Client: The target is an amidohydrolase from Planctomycetaceae.

Target sequence: MWSNEPAAKFHRSEATRGAQTDSYPWNDREMYPLQTPAEIVGKCQKVMAHAWMVRTFIKHADEAEDFPELMEIVRAVFDTSRALETRMNDPAAYLKMLAKKLGKLKAASAQFRQDAPVASTHTNFQQAVISMEACCEELDSLLQWGQHVLRESQGSSPPSETPPLTESHQS

Starting binder: PFSFFDDEEEYREFKRELPEMFELYLIIRANGGSPEVQRRFEELFPEVMREERKFDEEEFDDFDDDDD

Structure prediction before any mutation:
Amino acid sequence: MWSNEPAAKFHRSEATRGAQTDSYPWNDREMYPLQTPAEIVGKCQKVMAHAWMVRTFIKHADEAEDFPELMEIVRAVFDTSRALETRMNDPAAYLKMLAKKLGKLKAASAQFRQDAPVASTHTNFQQAVISMEACCEELDSLLQWGQHVLRESQGSSPPSETPPLTESHQS
Amino acid sequence: PFSFFDDEEEYREFKRELPEMFELYLIIRANGGSPEVQRRFEELFPEVMREERKFDEEEFDDFDDDDD
């Protein structure tokens, strides 16, 4: 027991199922970014699934017909997703490609933040913008952790920090 | 020409259901959603995504290759 995880974090006596269910598969308590690059790639794919939902909503929104600028985020998510999924079995190549694509995705997300309110006042558009920003932030954190873990496998010191993951959904 | 939908009513249903599915998705993402929310999402998701695939293939052909 005294050699186990922080007891305060695992005090189950309150029976707060919600707090303990932070280990939901999509909340990733099971996947610590410090363990393997392949697990980090898996988390990235879950984040990309969230971005894909936003892309799908925007792609088919009536507003995109009148405001073709909205298609820029649709294109950026599609491009990023296709580039990453072809490398799922090679974590180093995956993370290298994510590093190449993430800046473009962030730029598209920033533009989407500007374009979405012009195209629509619907709550779904506001939430889509927030969702894309969260995706970009989480991918950025996962990329940094993945690069760190890869450097450790090449002889670097072990990381001392906890995973930066905030949330993901299971596809 | 070939339509992605069998008729106009099928298309209108898709255009209505996709925003509903997205709202449920946002709730689930934020807090897991109630069993009712999850059940409704699971009802909608396969149908909506099946119809969405009819639009999928040719809109974006230029994938960014690894051309560092």

Consultant: Every structure and every effect on binding discussed here is a computed prediction, not a measurement.

Client: The first trial puts Leu26Asn and Asp64Pro into the binder. What happens?

Consultant: Leu26, in the first helix, rests against target Gln127, while Asp64, in the third, sits near the like charge of target Asp79. The pair ranks far worse, so the starting design remains the current lead. No reliable binding position emerges. Lost nonpolar contact or a proline disturbing the helix could be responsible.

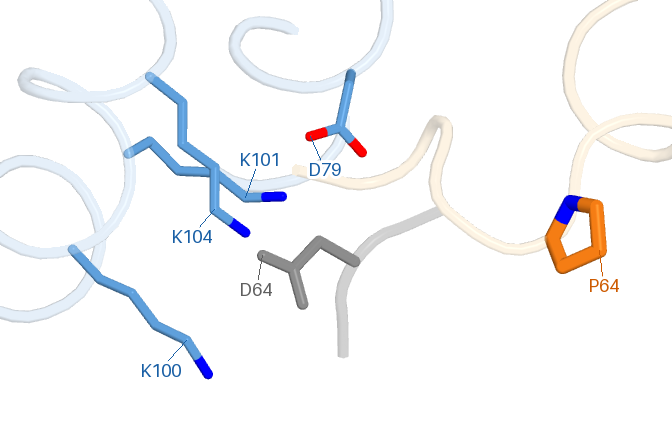
Asp64Pro overlaid on the earlier pose, with the old side chain gray, the new one orange, and target residues, including Asp79 and Lys100, blue. Each close-up shows one of several predicted models, with close polar atoms joined by dashes; a bond that most other predictions lack is treated as absent in the text.

Client: What about Arg29Gln with Asp64Glu?

Consultant: Binder Arg29 lies against target His50 and hydrogen-bonds to target Ser131; Asp64 is the acid near target Asp79. The calculation strongly disfavors this combination and cannot place the binder with confidence. Glutamine may lack arginine's reach, and glutamate keeps the negative charge, but their effects cannot be separated.

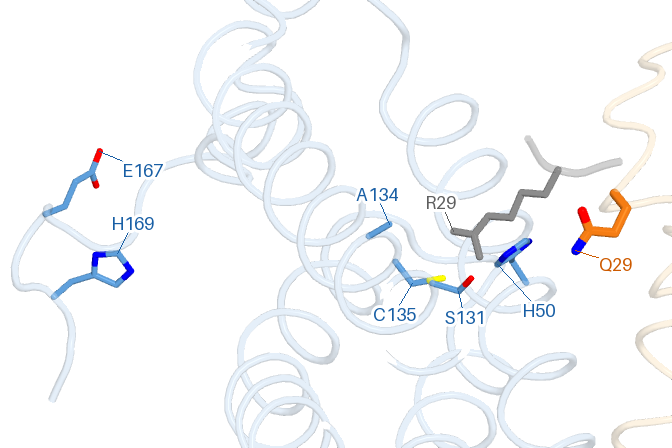
Arg29Gln, with target His50, Ser131, Ala134 and Cys135.

Client: How do Asp6Lys and Asp66Leu fare?

Consultant: Asp6, in a binder loop, has no consistent partner, and Asp66 only grazes target Arg87, Met97 and Lys100. Together the mutations are predicted to diminish binding sharply. The docking becomes uncertain, which such sparse contacts do not explain.

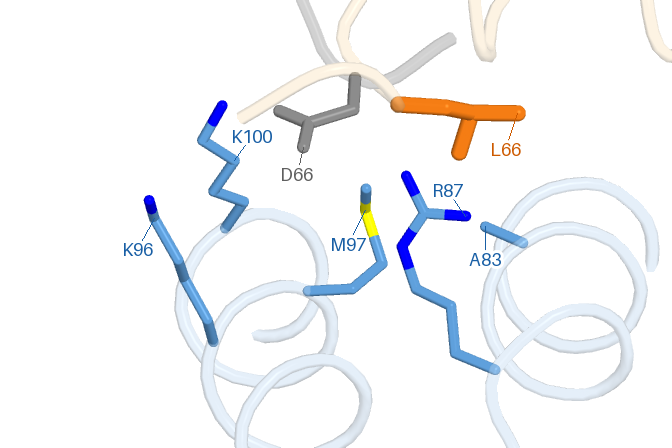
Asp66Leu, with target Arg87, Met97 and Lys100.

Client: And Phe14Asp together with Asp62Asn?

Consultant: Binder Phe14 leans on target His60, and the binder's Asp62 brushes target Arg75 from a loop. This trial ranks far worse, with no dependable arrangement of the complex. Trading an aromatic ring for a small charged group plausibly uncovers the histidine, though the loop mutation may contribute.

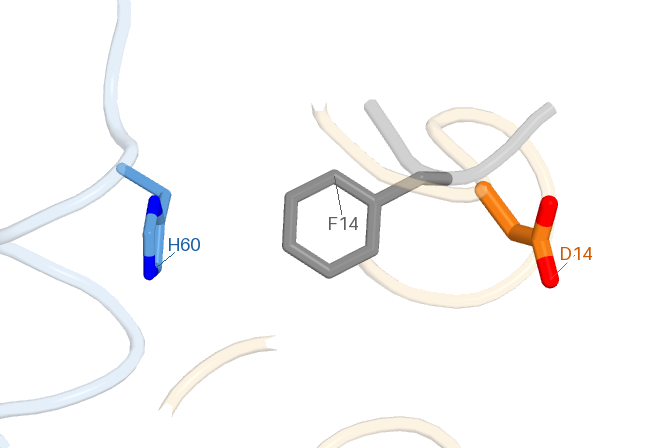
Phe14Asp overlaid on the earlier pose, beside target His60.

Client: What does Glu10Asp do alone?

Consultant: Glu10 sits in the binder's first helix without a lasting target contact. Shortening it is predicted to be very damaging, and the binder's placement becomes unclear. Contacts offer no explanation, although aspartate is a poorer helix former and might unsettle this segment.

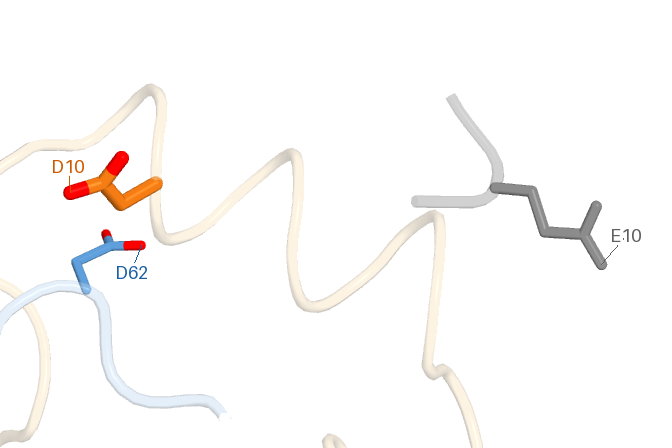
Glu10Asp overlaid on the earlier pose, with target Asp62.

Client: Suppose Leu26Asn is made by itself?

Consultant: This again replaces the leucine against target Gln127, and it ranks far worse than the current lead. No convincing complex forms, even without the proline. In this design, leucine's packing or its preference for helices seems to matter.

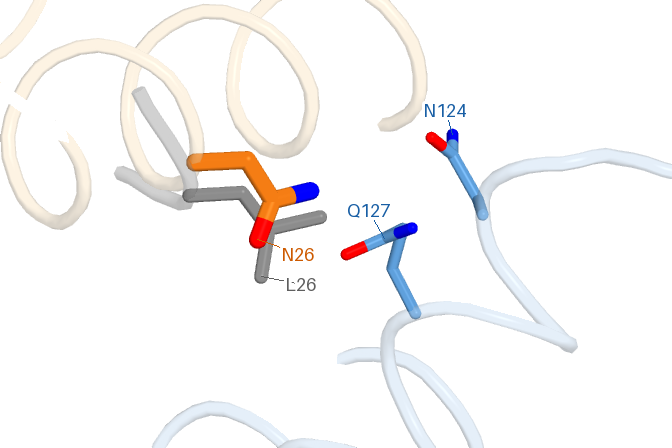
Leu26Asn overlaid on the earlier pose, near target Asn124 and Gln127.

Client: How about Phe14Ile?

Consultant: The ring that meets target His60 gives way to a branched aliphatic group. The calculation strongly disfavors it and leaves the binding position unresolved. Hydrophobicity alone appears insufficient; the histidine may need a broad, flat neighbor.

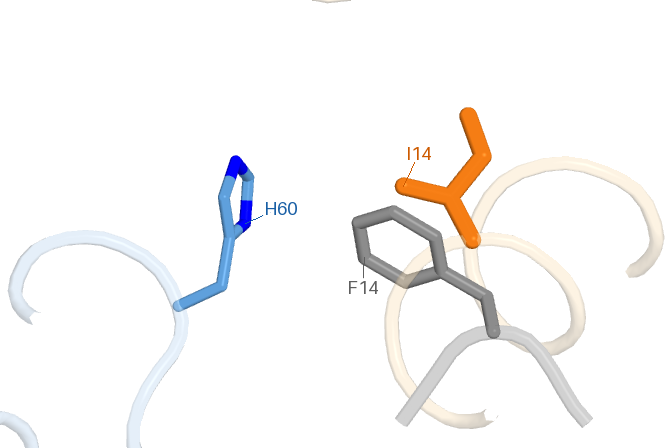
Phe14Ile, beside target His60.

Client: What comes of Lys15Leu plus Phe22Tyr?

Consultant: Binder Lys15 forms a salt bridge with target Asp62 and a hydrogen bond to the backbone of target His60. Phe22 nestles among target Met53, Val54, Phe57, Asn124 and Ala128. The pair is predicted to diminish binding greatly, with no trustworthy docking. Leucine cannot make lysine's polar links, and tyrosine's hydroxyl may suit that largely nonpolar pocket poorly; either could suffice.

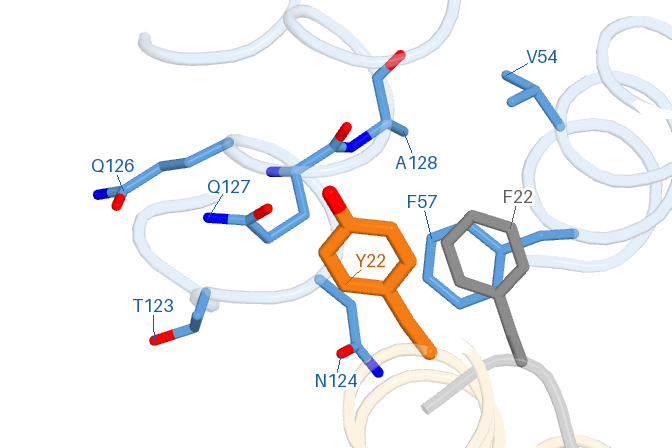
Phe22Tyr overlaid on the earlier pose, among target Val54, Phe57, Asn124 and Ala128.

Client: And Met21Phe with Phe63Ile?

Consultant: Binder Met21 touches target Met53, while Phe63, in the third helix, lies against target Phe78 and Arg82. This variant ranks far worse and cannot be positioned reliably. Both side chains stay hydrophobic but change shape, so poor fit at either site is possible.

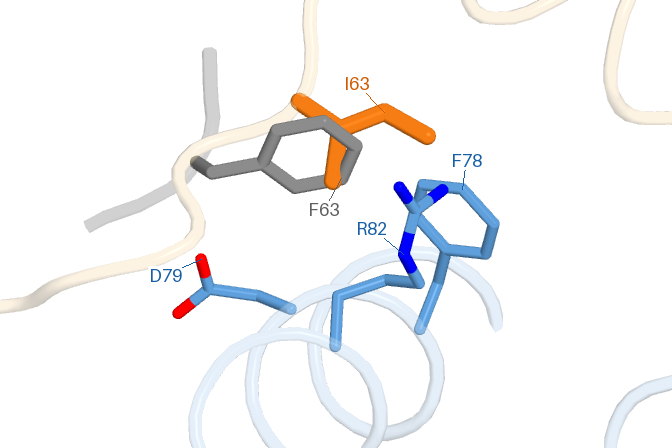
Phe63Ile overlaid on the earlier pose, with target Phe78, Asp79 and Arg82.

Client: What happens with Phe55Asn?

Consultant: Phe55, in the binder's second helix, covers target His60, and its backbone hydrogen-bonds to target Lys59. The mutation is predicted to be highly damaging. Asn55 has a hydrogen bond to that lysine but leaves the histidine. Elsewhere, contacts with target Trp52 appear, while binder Arg29 loses its hydrogen bond to target Ser131. The new contacts apparently cannot make up for the ring.

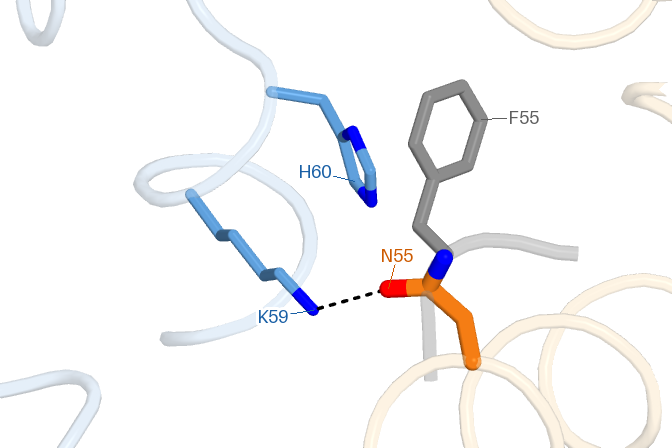
Phe55Asn, with target Lys59 and His60.

Client: How do Val37Gln and Asp66Leu do together?

Consultant: Val37, in the binder's second helix, has no regular target partner, and Asp66 only skims target Arg87, Met97 and Lys100. The pair ranks better and becomes the current lead. Neither new residue holds a target contact. The binder shifts, with its Phe60 leaving target Phe78 and its Phe63 leaving target Arg82. These contacts do not explain the gain, and neither mutation can take sole credit.

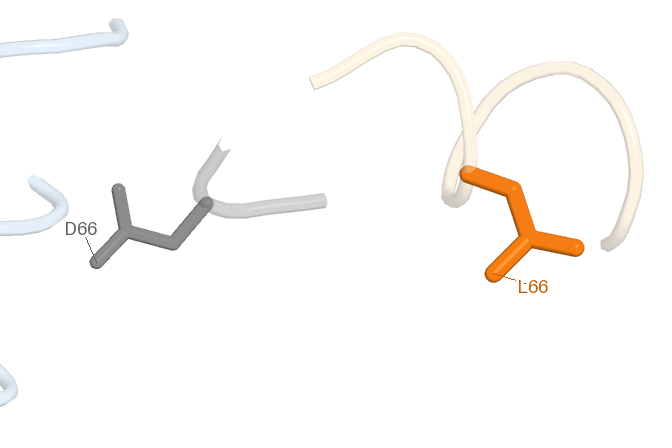
Asp66Leu, with the old binder overlaid on the new pose and no target residue close enough to draw.

Client: With those carried forward, what about Glu23Met and Asp64Glu?

Consultant: Binder Glu23 touches target Asn124, while Asp64 now has no steady partner. The calculation heavily disfavors the pair and finds no secure placement. A polar residue may suit that asparagine better than methionine does, but this trial cannot isolate the cause.

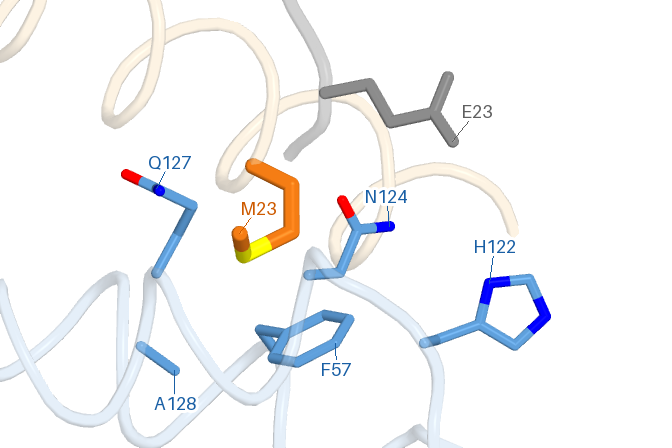
Glu23Met, with target Phe57, His122, Asn124 and Gln127.

Client: And Tyr25Asn with Asp64Pro?

Consultant: Binder Tyr25 presses against target His50 and Met53 and hydrogen-bonds to the histidine; Asp64 remains unengaged. The variant ranks far worse, and its docking is uncertain. Asparagine is probably too short to supply both the packing and the hydrogen bond, though the proline complicates the reading.

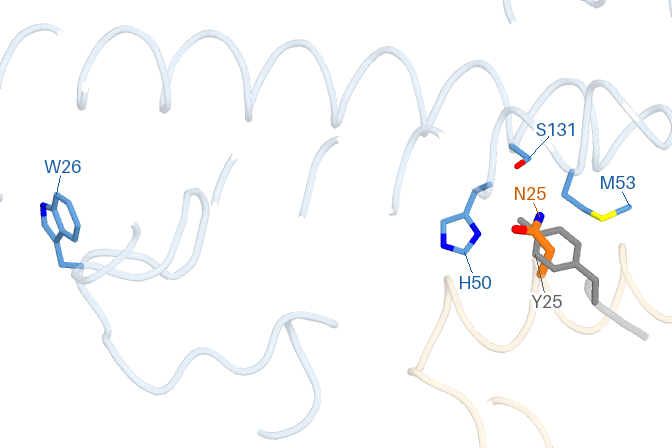
Tyr25Asn, with target Trp26, His50, Met53 and Ser131.

Client: What does Met21Phe do on its own?

Consultant: It replaces the flexible side chain against target Met53 and is predicted to diminish binding substantially. Phe21 still reaches that methionine, but the binder moves. Its Lys15 and Glu52 lose hydrogen bonds to target His60, although its Tyr11 gains one. The rigid ring seems to push neighboring contacts out of alignment.

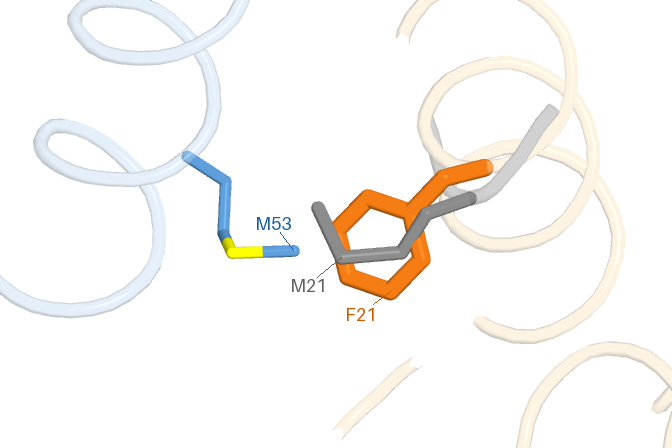
Met21Phe, beside target Met53.

Client: How does Phe45Tyr fare?

Consultant: In the current lead, Phe45 meets target Met53 from the second helix. The mutation is predicted to boost binding and is kept. The binder shifts, with Tyr45 against target Tyr24 and binder Phe41 taking up contact with target Met53. The hydroxyl may favor a less buried position for the ring, letting the aromatic residues cover more of the target.

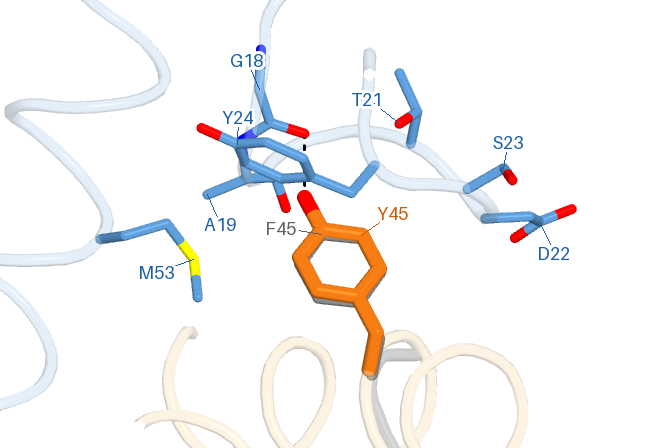
Phe45Tyr, with target Asp22, Ser23, Tyr24 and Met53.

Client: On that design, what about Asp7Ser with Tyr25Asn?

Consultant: Asp7 is a binder loop residue with no persistent contact. Tyr25 now touches target Tyr24 and Trp26 as well as His50 and Met53. The pair is predicted to be severely damaging, leaving no well-defined complex. Both trials containing Tyr25Asn point toward a need for the tyrosine, although neither tests it alone.

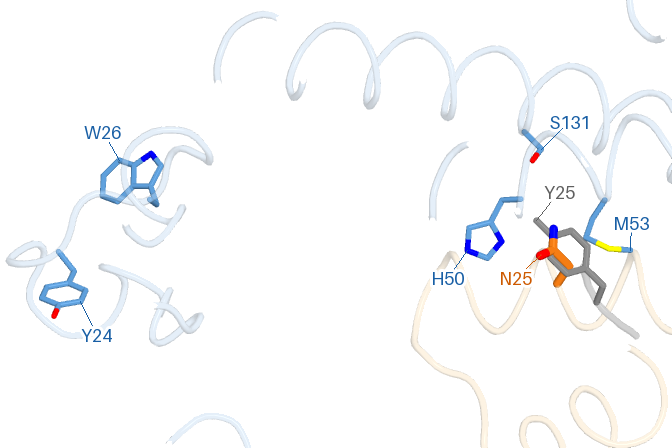
Tyr25Asn, with target Tyr24, Trp26, His50 and Met53.

Client: What if Leu26Asn and Asp64Pro go into the current lead?

Consultant: Here Leu26 contacts target Asn124 and Gln127, and Asp64 has no stable partner. The pair is predicted to be tolerated, ranking about the same, and is not adopted. Asn26 still touches target Gln127, while Pro64 stays unengaged. These same mutations rank far worse in the starting design, so the broader aromatic contact may have reduced dependence on the leucine.

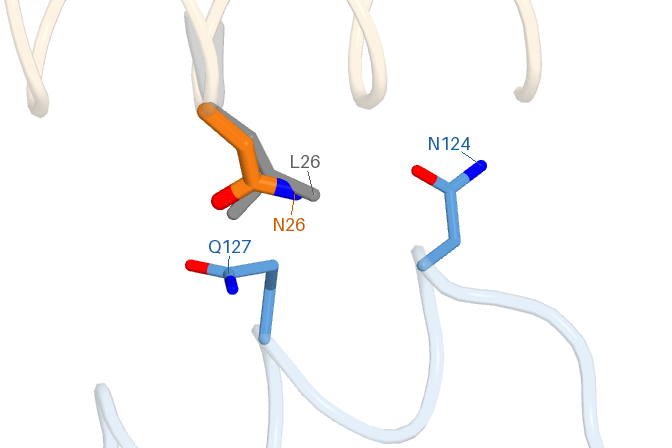
Leu26Asn, with target Asn124 and Gln127.

Client: And Arg29Gln with Glu59Asp?

Consultant: Binder Arg29 still meets target His50 and Ser131, whereas Glu59 has no consistent contact in the current lead. This combination ranks worse. In a shifted pose, Gln29 keeps the histidine but loses the serine, and Asp59 touches target Arg75. The missing hydrogen bond is a plausible cost, though either mutation may contribute.

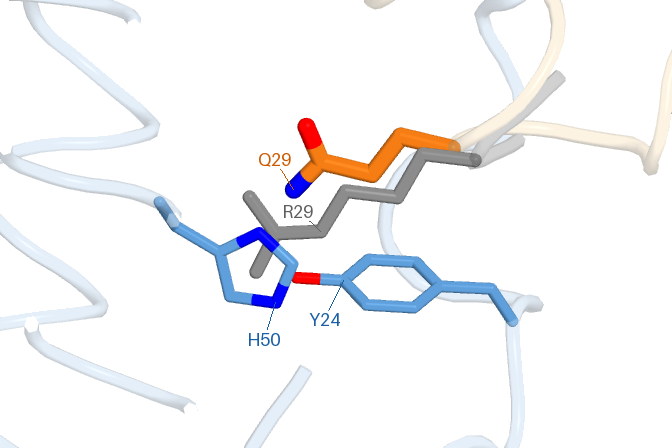
Arg29Gln, with the old binder overlaid on the new pose, near target Tyr24 and His50.

Client: What does Glu59Gln do?

Consultant: Binder Glu59 forms a salt bridge with target Lys59 in the starting design, but has no steady link in the current lead. Neutralizing it is strongly disfavored by the calculation. The binder moves, and Gln59 only brushes that lysine. Longer-range attraction might matter, but direct contacts do not account for the drop.

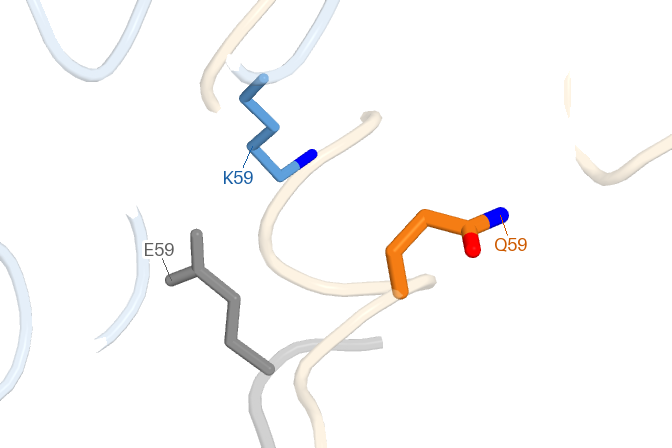
Glu59Gln, with the old binder overlaid on the new pose, near target Lys59.

Client: Which design comes out best overall?

Consultant: The one carrying Val37Gln, Phe45Tyr and Asp66Leu. It ranks far better than the start, and its interface is predicted with confidence.

Final binder: PFSFFDDEEEYREFKRELPEMFELYLIIRANGGSPEQQRRFEELYPEVMREERKFDEEEFDDFDDLDD

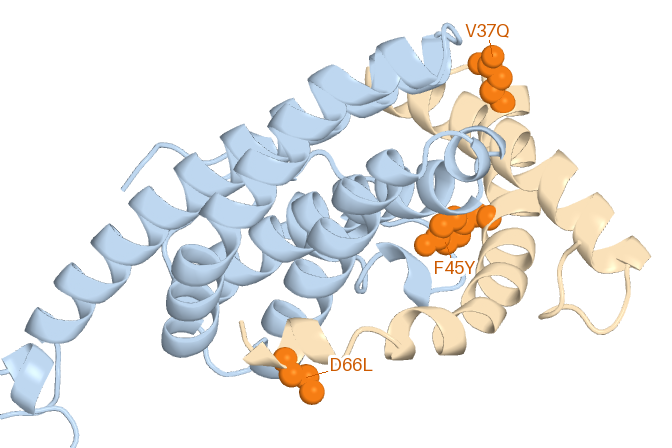
The whole final complex, with the target pale blue, the binder pale orange, and the side chains that differ from the start as orange spheres.

Client: So what does this target want from a binder?

Consultant: The predictions favor nonpolar and aromatic cover along the target helix from His50 to His60. On the binder, that means Phe22 in the pocket around target Val54 and Phe57, flexible Met21 against target Met53, and Phe14, Leu18 and Phe55 around target His60. Binder Tyr25, Phe41 and Tyr45 extend the patch to target Tyr24.

Polar links border this surface: binder Lys15 to target Asp62, Glu52 to target Arg55, Tyr25 to target His50, and Arg29 to target Ser131. Support for these comes from modelled contacts and paired mutations, so their individual worth is uncertain.

The predictions argue against removing the binder's rings at 14 and 55, and probably 25, or putting phenylalanine at 21. They also favor keeping glutamate at 10 and 59, so a residue without steady contacts should not be assumed free to change. Whether position 26 needs leucine appears to depend on the rest of the design.